# Interface changes in a nanobody designed against a bacterial rhodanese domain

A tryptophan projecting from a helix was the most distinctive residue of the chosen site on the target, a bacterial rhodanese domain-containing protein. The site also included small helical residues, a strand bearing a phenylalanine, several glutamates and adjoining loops.

Target sequence: MEFNYAGDLSPQNTWDEVKNDDNCFLVDCRSSAEWSLTGVPNLDSIGKKVVFVEWQIYPTMEKNSKFLQEISESGINKDSKIIFLCRSGARSRSAAEFLTSHGYKECYNCMEGFEGSHNEFGQRGKQNGWKFADLPWNQG

Starting nanobody: QVQLVESGGGLVQAGGSLRLSCAASGSLSNVKLAGWYRQAPGKQRELVAAIVSDGLILYADSVKGRFTLSRDNAKNTVYLQMNSLKPEDTAVYYCNVIIGTEYWGQGTQVTVSS

All structures and outcomes reflect a model's predictions, and none was measured in a laboratory. Numbering runs sequentially along each chain, without an antibody scheme. Each variant was made from the template, the best design up to that point.

Initially, binder Lys32, Leu33 and Ile98 surrounded that tryptophan, Trp35, and the lysine formed salt bridges with target Glu54 and Glu70. In CDR2, binder Ser53 hydrogen-bonded to target Ser32. In CDR3, binder Gly100 made a backbone hydrogen bond with target Phe52.

## 1. p.Ser53Pro and p.Gly100Thr

The replacements p.Ser53Pro in CDR2 and p.Gly100Thr in CDR3 were predicted to be tolerated, with essentially no change. Proline, lacking both a hydroxyl and a backbone NH, lost the hydrogen bonds to target Ser32 and rested against target Ile57. Threonine kept the backbone bond to target Phe52 and reached target Ser74. Gains and losses may have cancelled, and the starting design remained the template.

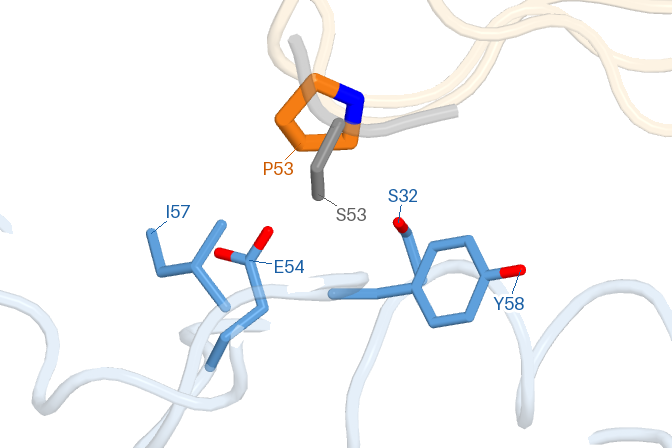
The p.Ser53Pro replacement, with the old side chain in gray, the new one in orange, and target Ser32, Glu54, Ile57 and Tyr58 in blue. Dashes in these pictures mark polar contacts in a single prediction; some don't hold up in repeat predictions, and the text doesn't count them.

## 2. p.Lys32Tyr, p.Leu58Thr, p.Gly100Leu and p.Glu102Asn

Spanning all three CDRs, p.Lys32Tyr, p.Leu58Thr, p.Gly100Leu and p.Glu102Asn were predicted to be severely damaging. The variant could not be placed reliably, so its contacts were unknown. Tyrosine cannot reproduce lysine's salt bridges, and threonine offers less nonpolar surface to target Ala33 and Leu37, but either explanation was only an inference.

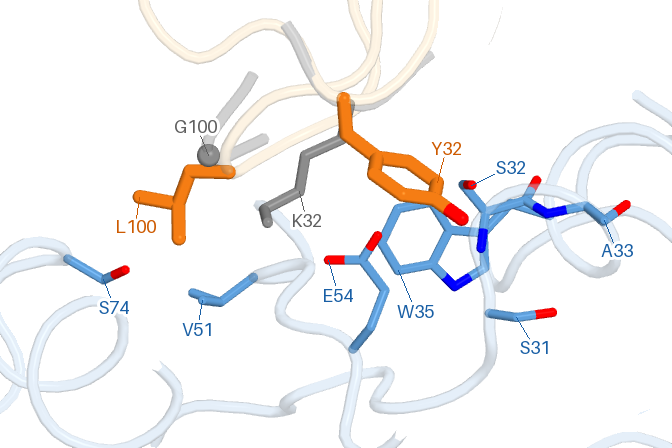
The p.Lys32Tyr and p.Gly100Leu replacements, laid onto the earlier design's pose, with target Ser32, Trp35, Glu54 and Ser74.

## 3. p.Leu33His and p.Val52Trp

Pairing p.Leu33His in CDR1 with p.Val52Trp in CDR2 was predicted to be strongly damaging, and no dependable binding geometry emerged. In the template, binder Leu33 lay against target Trp35 and Ser36, and binder Val52 against target Ser32 and Ala33. This close approach to the helix may have left little room for rings.

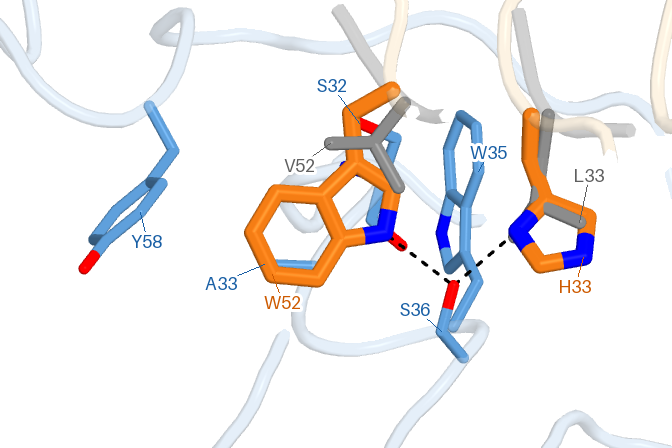
The p.Val52Trp and p.Leu33His replacements with target Ser32, Ala33, Trp35 and Ser36.

## 4. p.Ser53Thr and p.Gly100Leu

The replacements p.Ser53Thr and p.Gly100Leu were predicted to be advantageous, and both entered the template. Threonine preserved the hydrogen bonds to target Ser32, added one to target Glu54 and, with its extra methyl group, also met target Ile57. Leucine retained the backbone pairing and extended over target Glu70, Glu73 and Ser74. Both plausibly buried more surface while keeping existing bonds, although their contributions could not be separated.

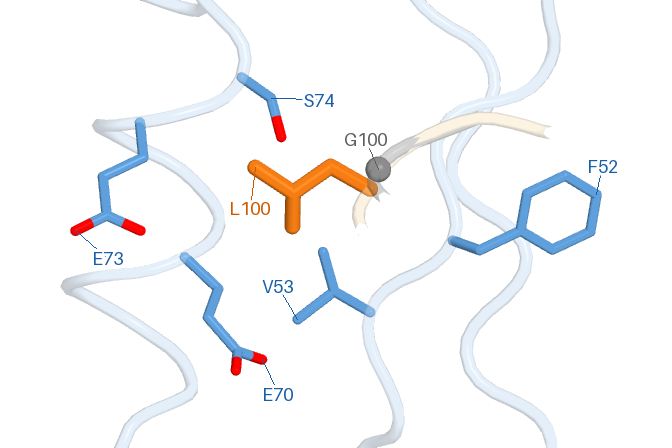
The p.Gly100Leu replacement with target Phe52, Glu70, Glu73 and Ser74.

## 5. p.Asp54Glu and p.Leu100Phe

Together, p.Asp54Glu in CDR2 and p.Leu100Phe were predicted to be neutral, leaving the template unchanged. Phenylalanine covered the same helical residues as leucine, suggesting that a larger hydrophobic group added little. Binder Asp54 had only grazed target Ile57, and glutamate found no stable partner.

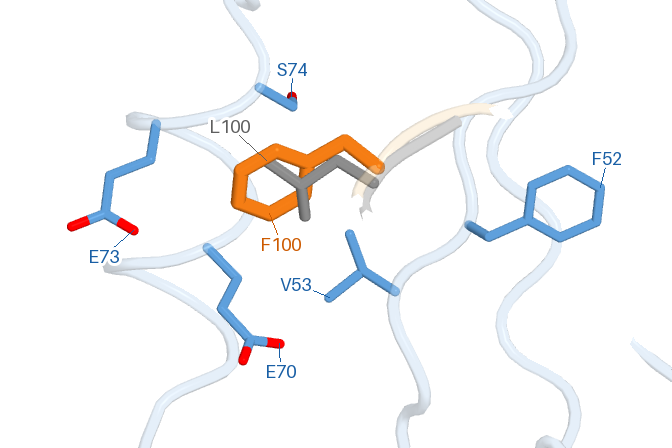
The p.Leu100Phe replacement with target Phe52, Glu70, Glu73 and Ser74.

## 6. p.Thr53Ala, p.Asp54Gly, p.Ile99Lys and p.Leu100Ser

The combination of p.Thr53Ala, p.Asp54Gly, p.Ile99Lys and p.Leu100Ser was predicted to be damaging. Alanine and serine kept their backbone hydrogen bonds but surrendered the side-chain contacts of binder Thr53 and Leu100. Binder positions 54 and 99 had little contact before or after, so those two truncations were the likelier cause.

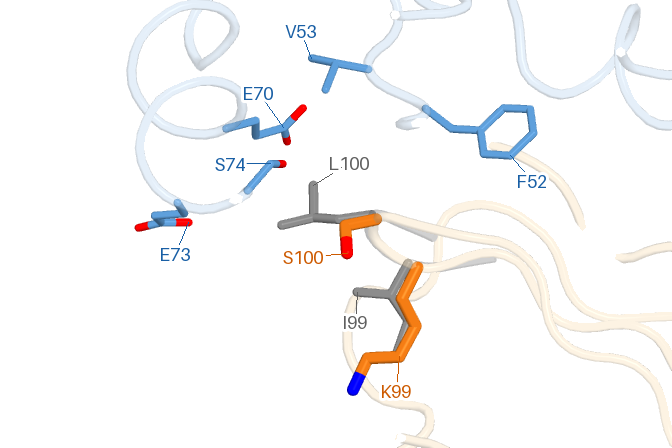
The p.Leu100Ser and p.Ile99Lys replacements with target Phe52, Glu70, Glu73 and Ser74.

## 7. p.Asp54Leu and p.Glu102Gln

Pairing p.Asp54Leu with p.Glu102Gln in CDR3 was predicted to be advantageous, and this variant became the template. Leucine settled against target Ile57, a suitable nonpolar partner. Binder residue 102, only marginally engaged in the preceding template, now hydrogen-bonded through its backbone to target Lys49 and through its side chain to the backbone of target Gly140. Removing two negative charges near a glutamate-rich site may also have helped.

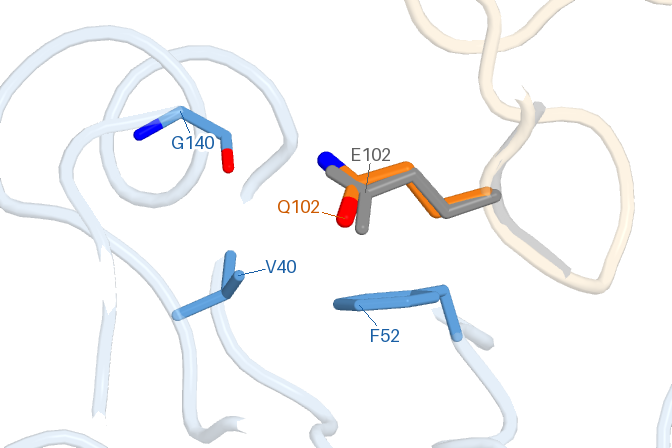
The p.Glu102Gln replacement with target Val40, Phe52 and Gly140.

## 8. p.Leu54Val, p.Leu56Asp, p.Asn96Asp and p.Leu100Gly

A variant carrying p.Leu54Val, p.Leu56Asp, p.Asn96Asp and p.Leu100Gly was predicted to be damaging to the interface. The shorter valine scarcely reached target Ile57, and glycine lost contact with target Glu70 and Glu73. Binder Asp56 placed a charge against target Tyr58 and Pro59, while binder residue 96 stayed peripheral. Reduced nonpolar contact and added negative charge were both plausible causes.

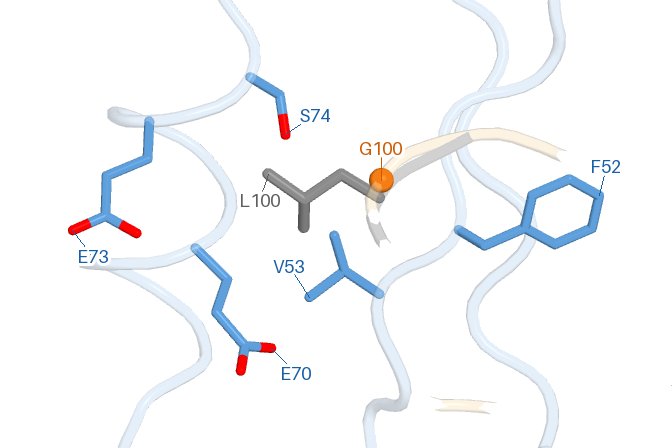
The p.Leu100Gly replacement with target Phe52, Glu70, Glu73 and Ser74.

## 9. p.Ile98Trp and p.Leu100Asn

Within CDR3, p.Ile98Trp and p.Leu100Asn were predicted to be severely damaging. Tryptophan kept isoleucine's partners, target Trp35 and Phe52, and also reached target Val40 and Gly140. However, binder Leu33 lost contact with target Trp35 and binder Gln102 lost its bond to target Lys49, possibly through crowding. Asparagine also gave up leucine's contacts with target Glu70 and Glu73.

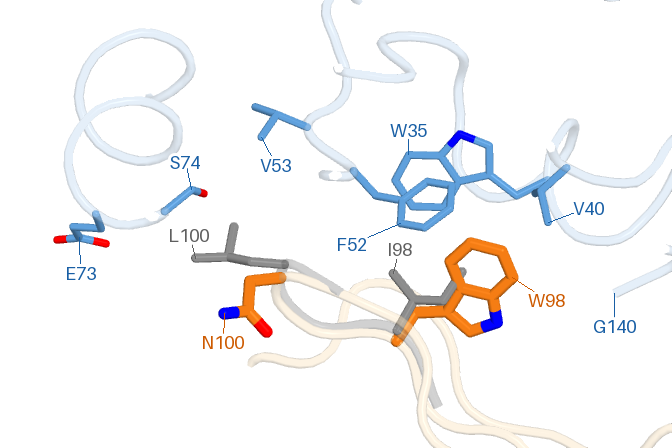
The p.Leu100Asn and p.Ile98Trp replacements with target Trp35, Val40, Phe52, Glu73 and Gly140.

## 10. p.Lys32Arg and p.Leu54Tyr

The replacements p.Lys32Arg and p.Leu54Tyr were predicted to be damaging. Arginine held the salt bridge to target Glu70 but lost the one to target Glu54, and binder Leu100 parted from target Glu70 and Glu73. Tyrosine still contacted target Ile57. Lysine's compact charged tip may therefore have fitted between the glutamates better than a broad guanidinium group.

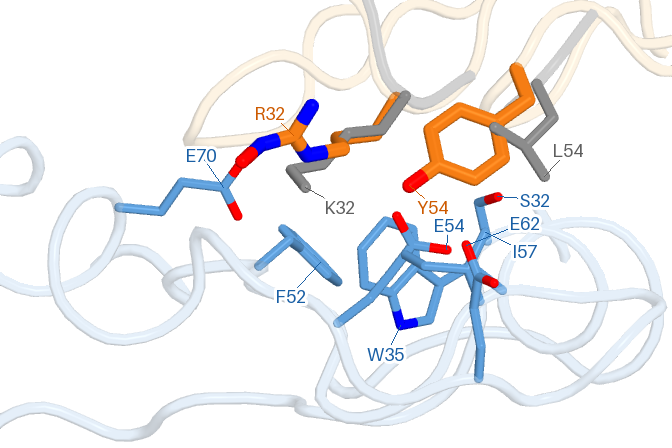
The p.Lys32Arg and p.Leu54Tyr replacements with target Trp35, Glu54, Ile57 and Glu70.

## 11. p.Leu54Lys, p.Leu58Ile, p.Asn96Gly and p.Ile98Pro

Introduced together, p.Leu54Lys, p.Leu58Ile, p.Asn96Gly and p.Ile98Pro were predicted to be highly damaging. The nanobody shifted: binder residue 98 lost target Phe52, binder residue 58 traded target Leu37 for Tyr58, and binder Lys32 lost interactions with target Ser32, Trp35 and Glu54. A new salt bridge from binder Lys54 to target Glu62 did not compensate. Proline and glycine may have disturbed the base of CDR3.

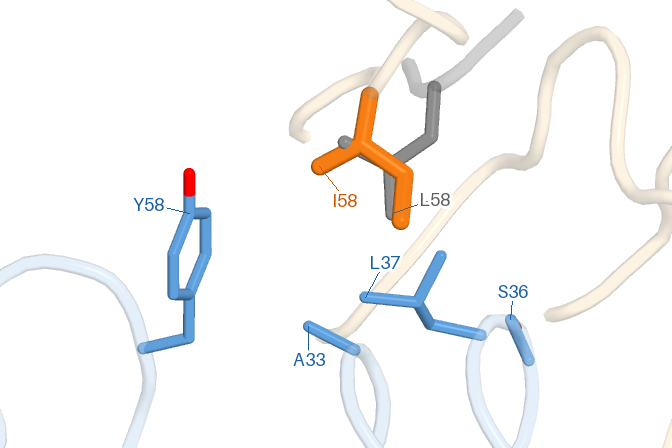
The p.Leu58Ile replacement with target Ala33, Ser36, Leu37 and Tyr58.

## 12. p.Val31Ala, p.Val52Thr, p.Leu56Ile and p.Thr101Val

The combination of p.Val31Ala, p.Val52Thr, p.Leu56Ile and p.Thr101Val was predicted to be advantageous, and all four were carried forward. Binder Thr52 contacted target Ala33 as well as Ser32, and binder Ile56 spanned target Tyr58 and, newly, Pro59. Binder Val101 stayed against target Lys49. Binder residue 31 still had no stable contact, but its neighbor Lys32 gained a hydrogen bond to the backbone of target Phe52. Several small improvements in fit may have added up.

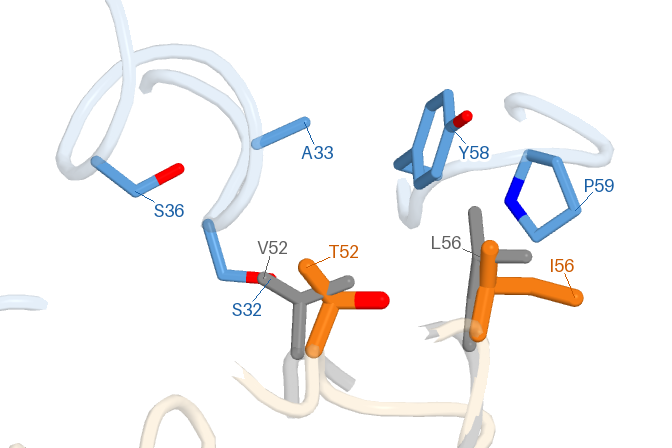
The p.Val52Thr and p.Leu56Ile replacements with target Ser32, Ala33, Tyr58 and Pro59.

## 13. p.Ile56Pro and p.Ile98Pro

Together, p.Ile56Pro and p.Ile98Pro were predicted to be strongly damaging. Each position lost an aromatic partner, target Tyr58 and Phe52 respectively. Binder Lys32 also lost interactions with target Ser32, Trp35 and Phe52. The resemblance to variant 11 suggested that proline at binder position 98 unsettled CDR1 as well as its own loop.

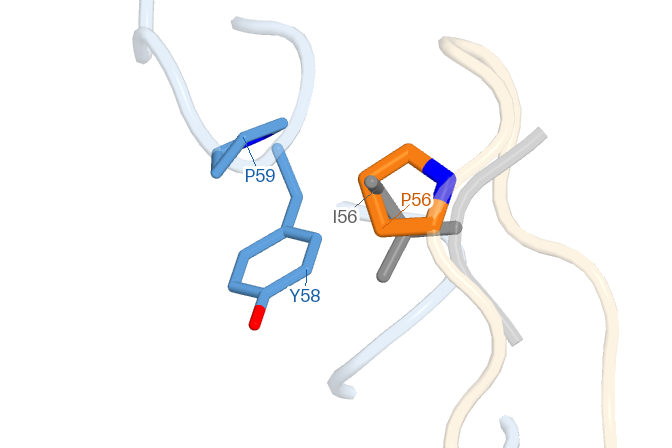
The p.Ile56Pro replacement with target Tyr58 and Pro59.

## 14. p.Thr52Ala and p.Thr53Ile

Within CDR2, p.Thr52Ala and p.Thr53Ile were predicted to be severely damaging. Alanine only brushed target Ser32, isoleucine lost the hydrogen bonds to target Ser32 and Glu54, and CDR1 contacts loosened too. Because variant 1 had tolerated losing the hydrogen bonds of binder position 53, the reduced packing at both positions probably mattered as well.

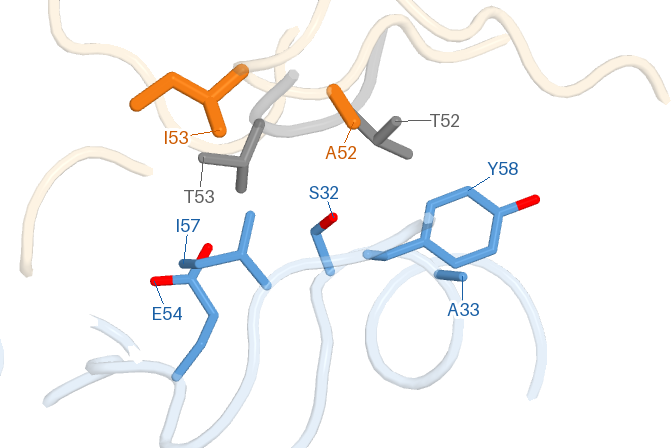
The p.Thr53Ile and p.Thr52Ala replacements with target Ser32, Ala33, Glu54 and Ile57.

## 15. p.Leu33Ile, p.Thr52Asn, p.Ile56Arg and p.Ile98Arg

The replacements p.Leu33Ile, p.Thr52Asn, p.Ile56Arg and p.Ile98Arg were predicted to be highly damaging. Binder Ile33 lost target Ser36, while asparagine exchanged packing for hydrogen bonds to target Ser32 and Tyr58. Both arginines kept the isoleucines' partners, so their contacts alone did not explain the result. Partial burial of their charges may have contributed, as may the hydrogen bonds lost by binder Lys32 and Tyr37.

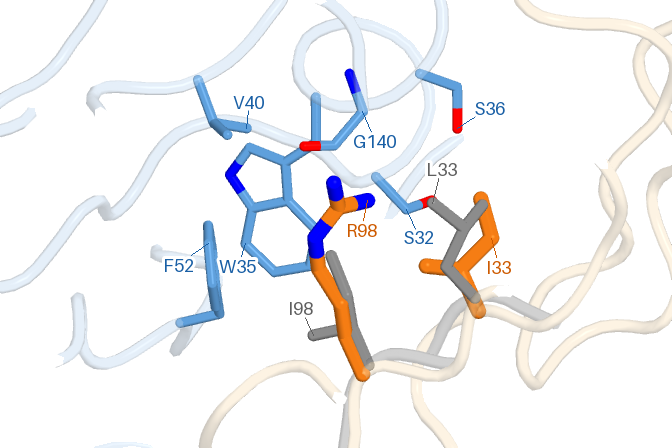
The p.Ile98Arg and p.Leu33Ile replacements with target Ser32, Trp35, Ser36 and Phe52.

## The final design and the target's preferences

Variant 12 was the best design overall, incorporating the replacements of variants 4 and 7. Its interface was modelled with confidence and predicted to be far better than the starting one.

Final nanobody: QVQLVESGGGLVQAGGSLRLSCAASGSLSNAKLAGWYRQAPGKQRELVAAITTLGIILYADSVKGRFTLSRDNAKNTVYLQMNSLKPEDTAVYYCNVIILVQYWGQGTQVTVSS

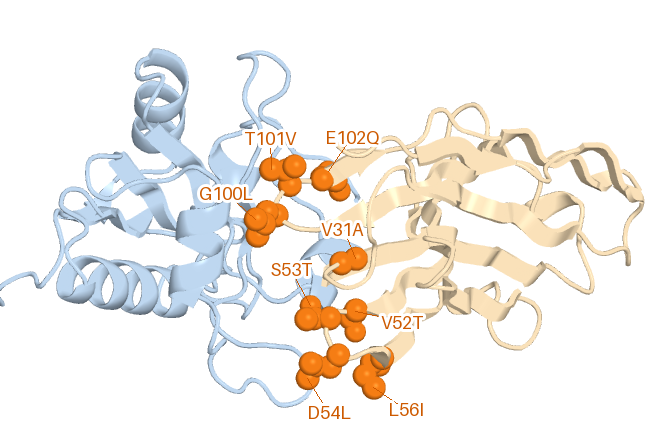
The final complex, with the target in pale blue, the binder in pale orange and side chains that differ from the start as orange spheres.

No replacement was tested alone, so preferences at single positions remain inferences. At the center, the predictions favored lysine at binder position 32, bridging target Glu54 and Glu70, and isoleucine at binder position 98, against target Trp35 and Phe52. Binder position 100 suited a sizeable hydrophobic residue, leucine or phenylalanine, lying over target Glu70 and Glu73 while its backbone paired with the strand.

Around target Ser32, the predictions favored binder Leu33 and the small hydroxyl-bearing Thr52 and Thr53. They preferred aliphatic residues at binder positions 54, 56 and 58, facing target Ile57, Tyr58 and Pro59, and a neutral amide at binder position 102, near target Gly140. They argued against proline, tryptophan or arginine at binder position 98, against replacing binder Lys32, against rings at binder positions 33 and 52 together, and against trimming the side chains at binder positions 53 and 100.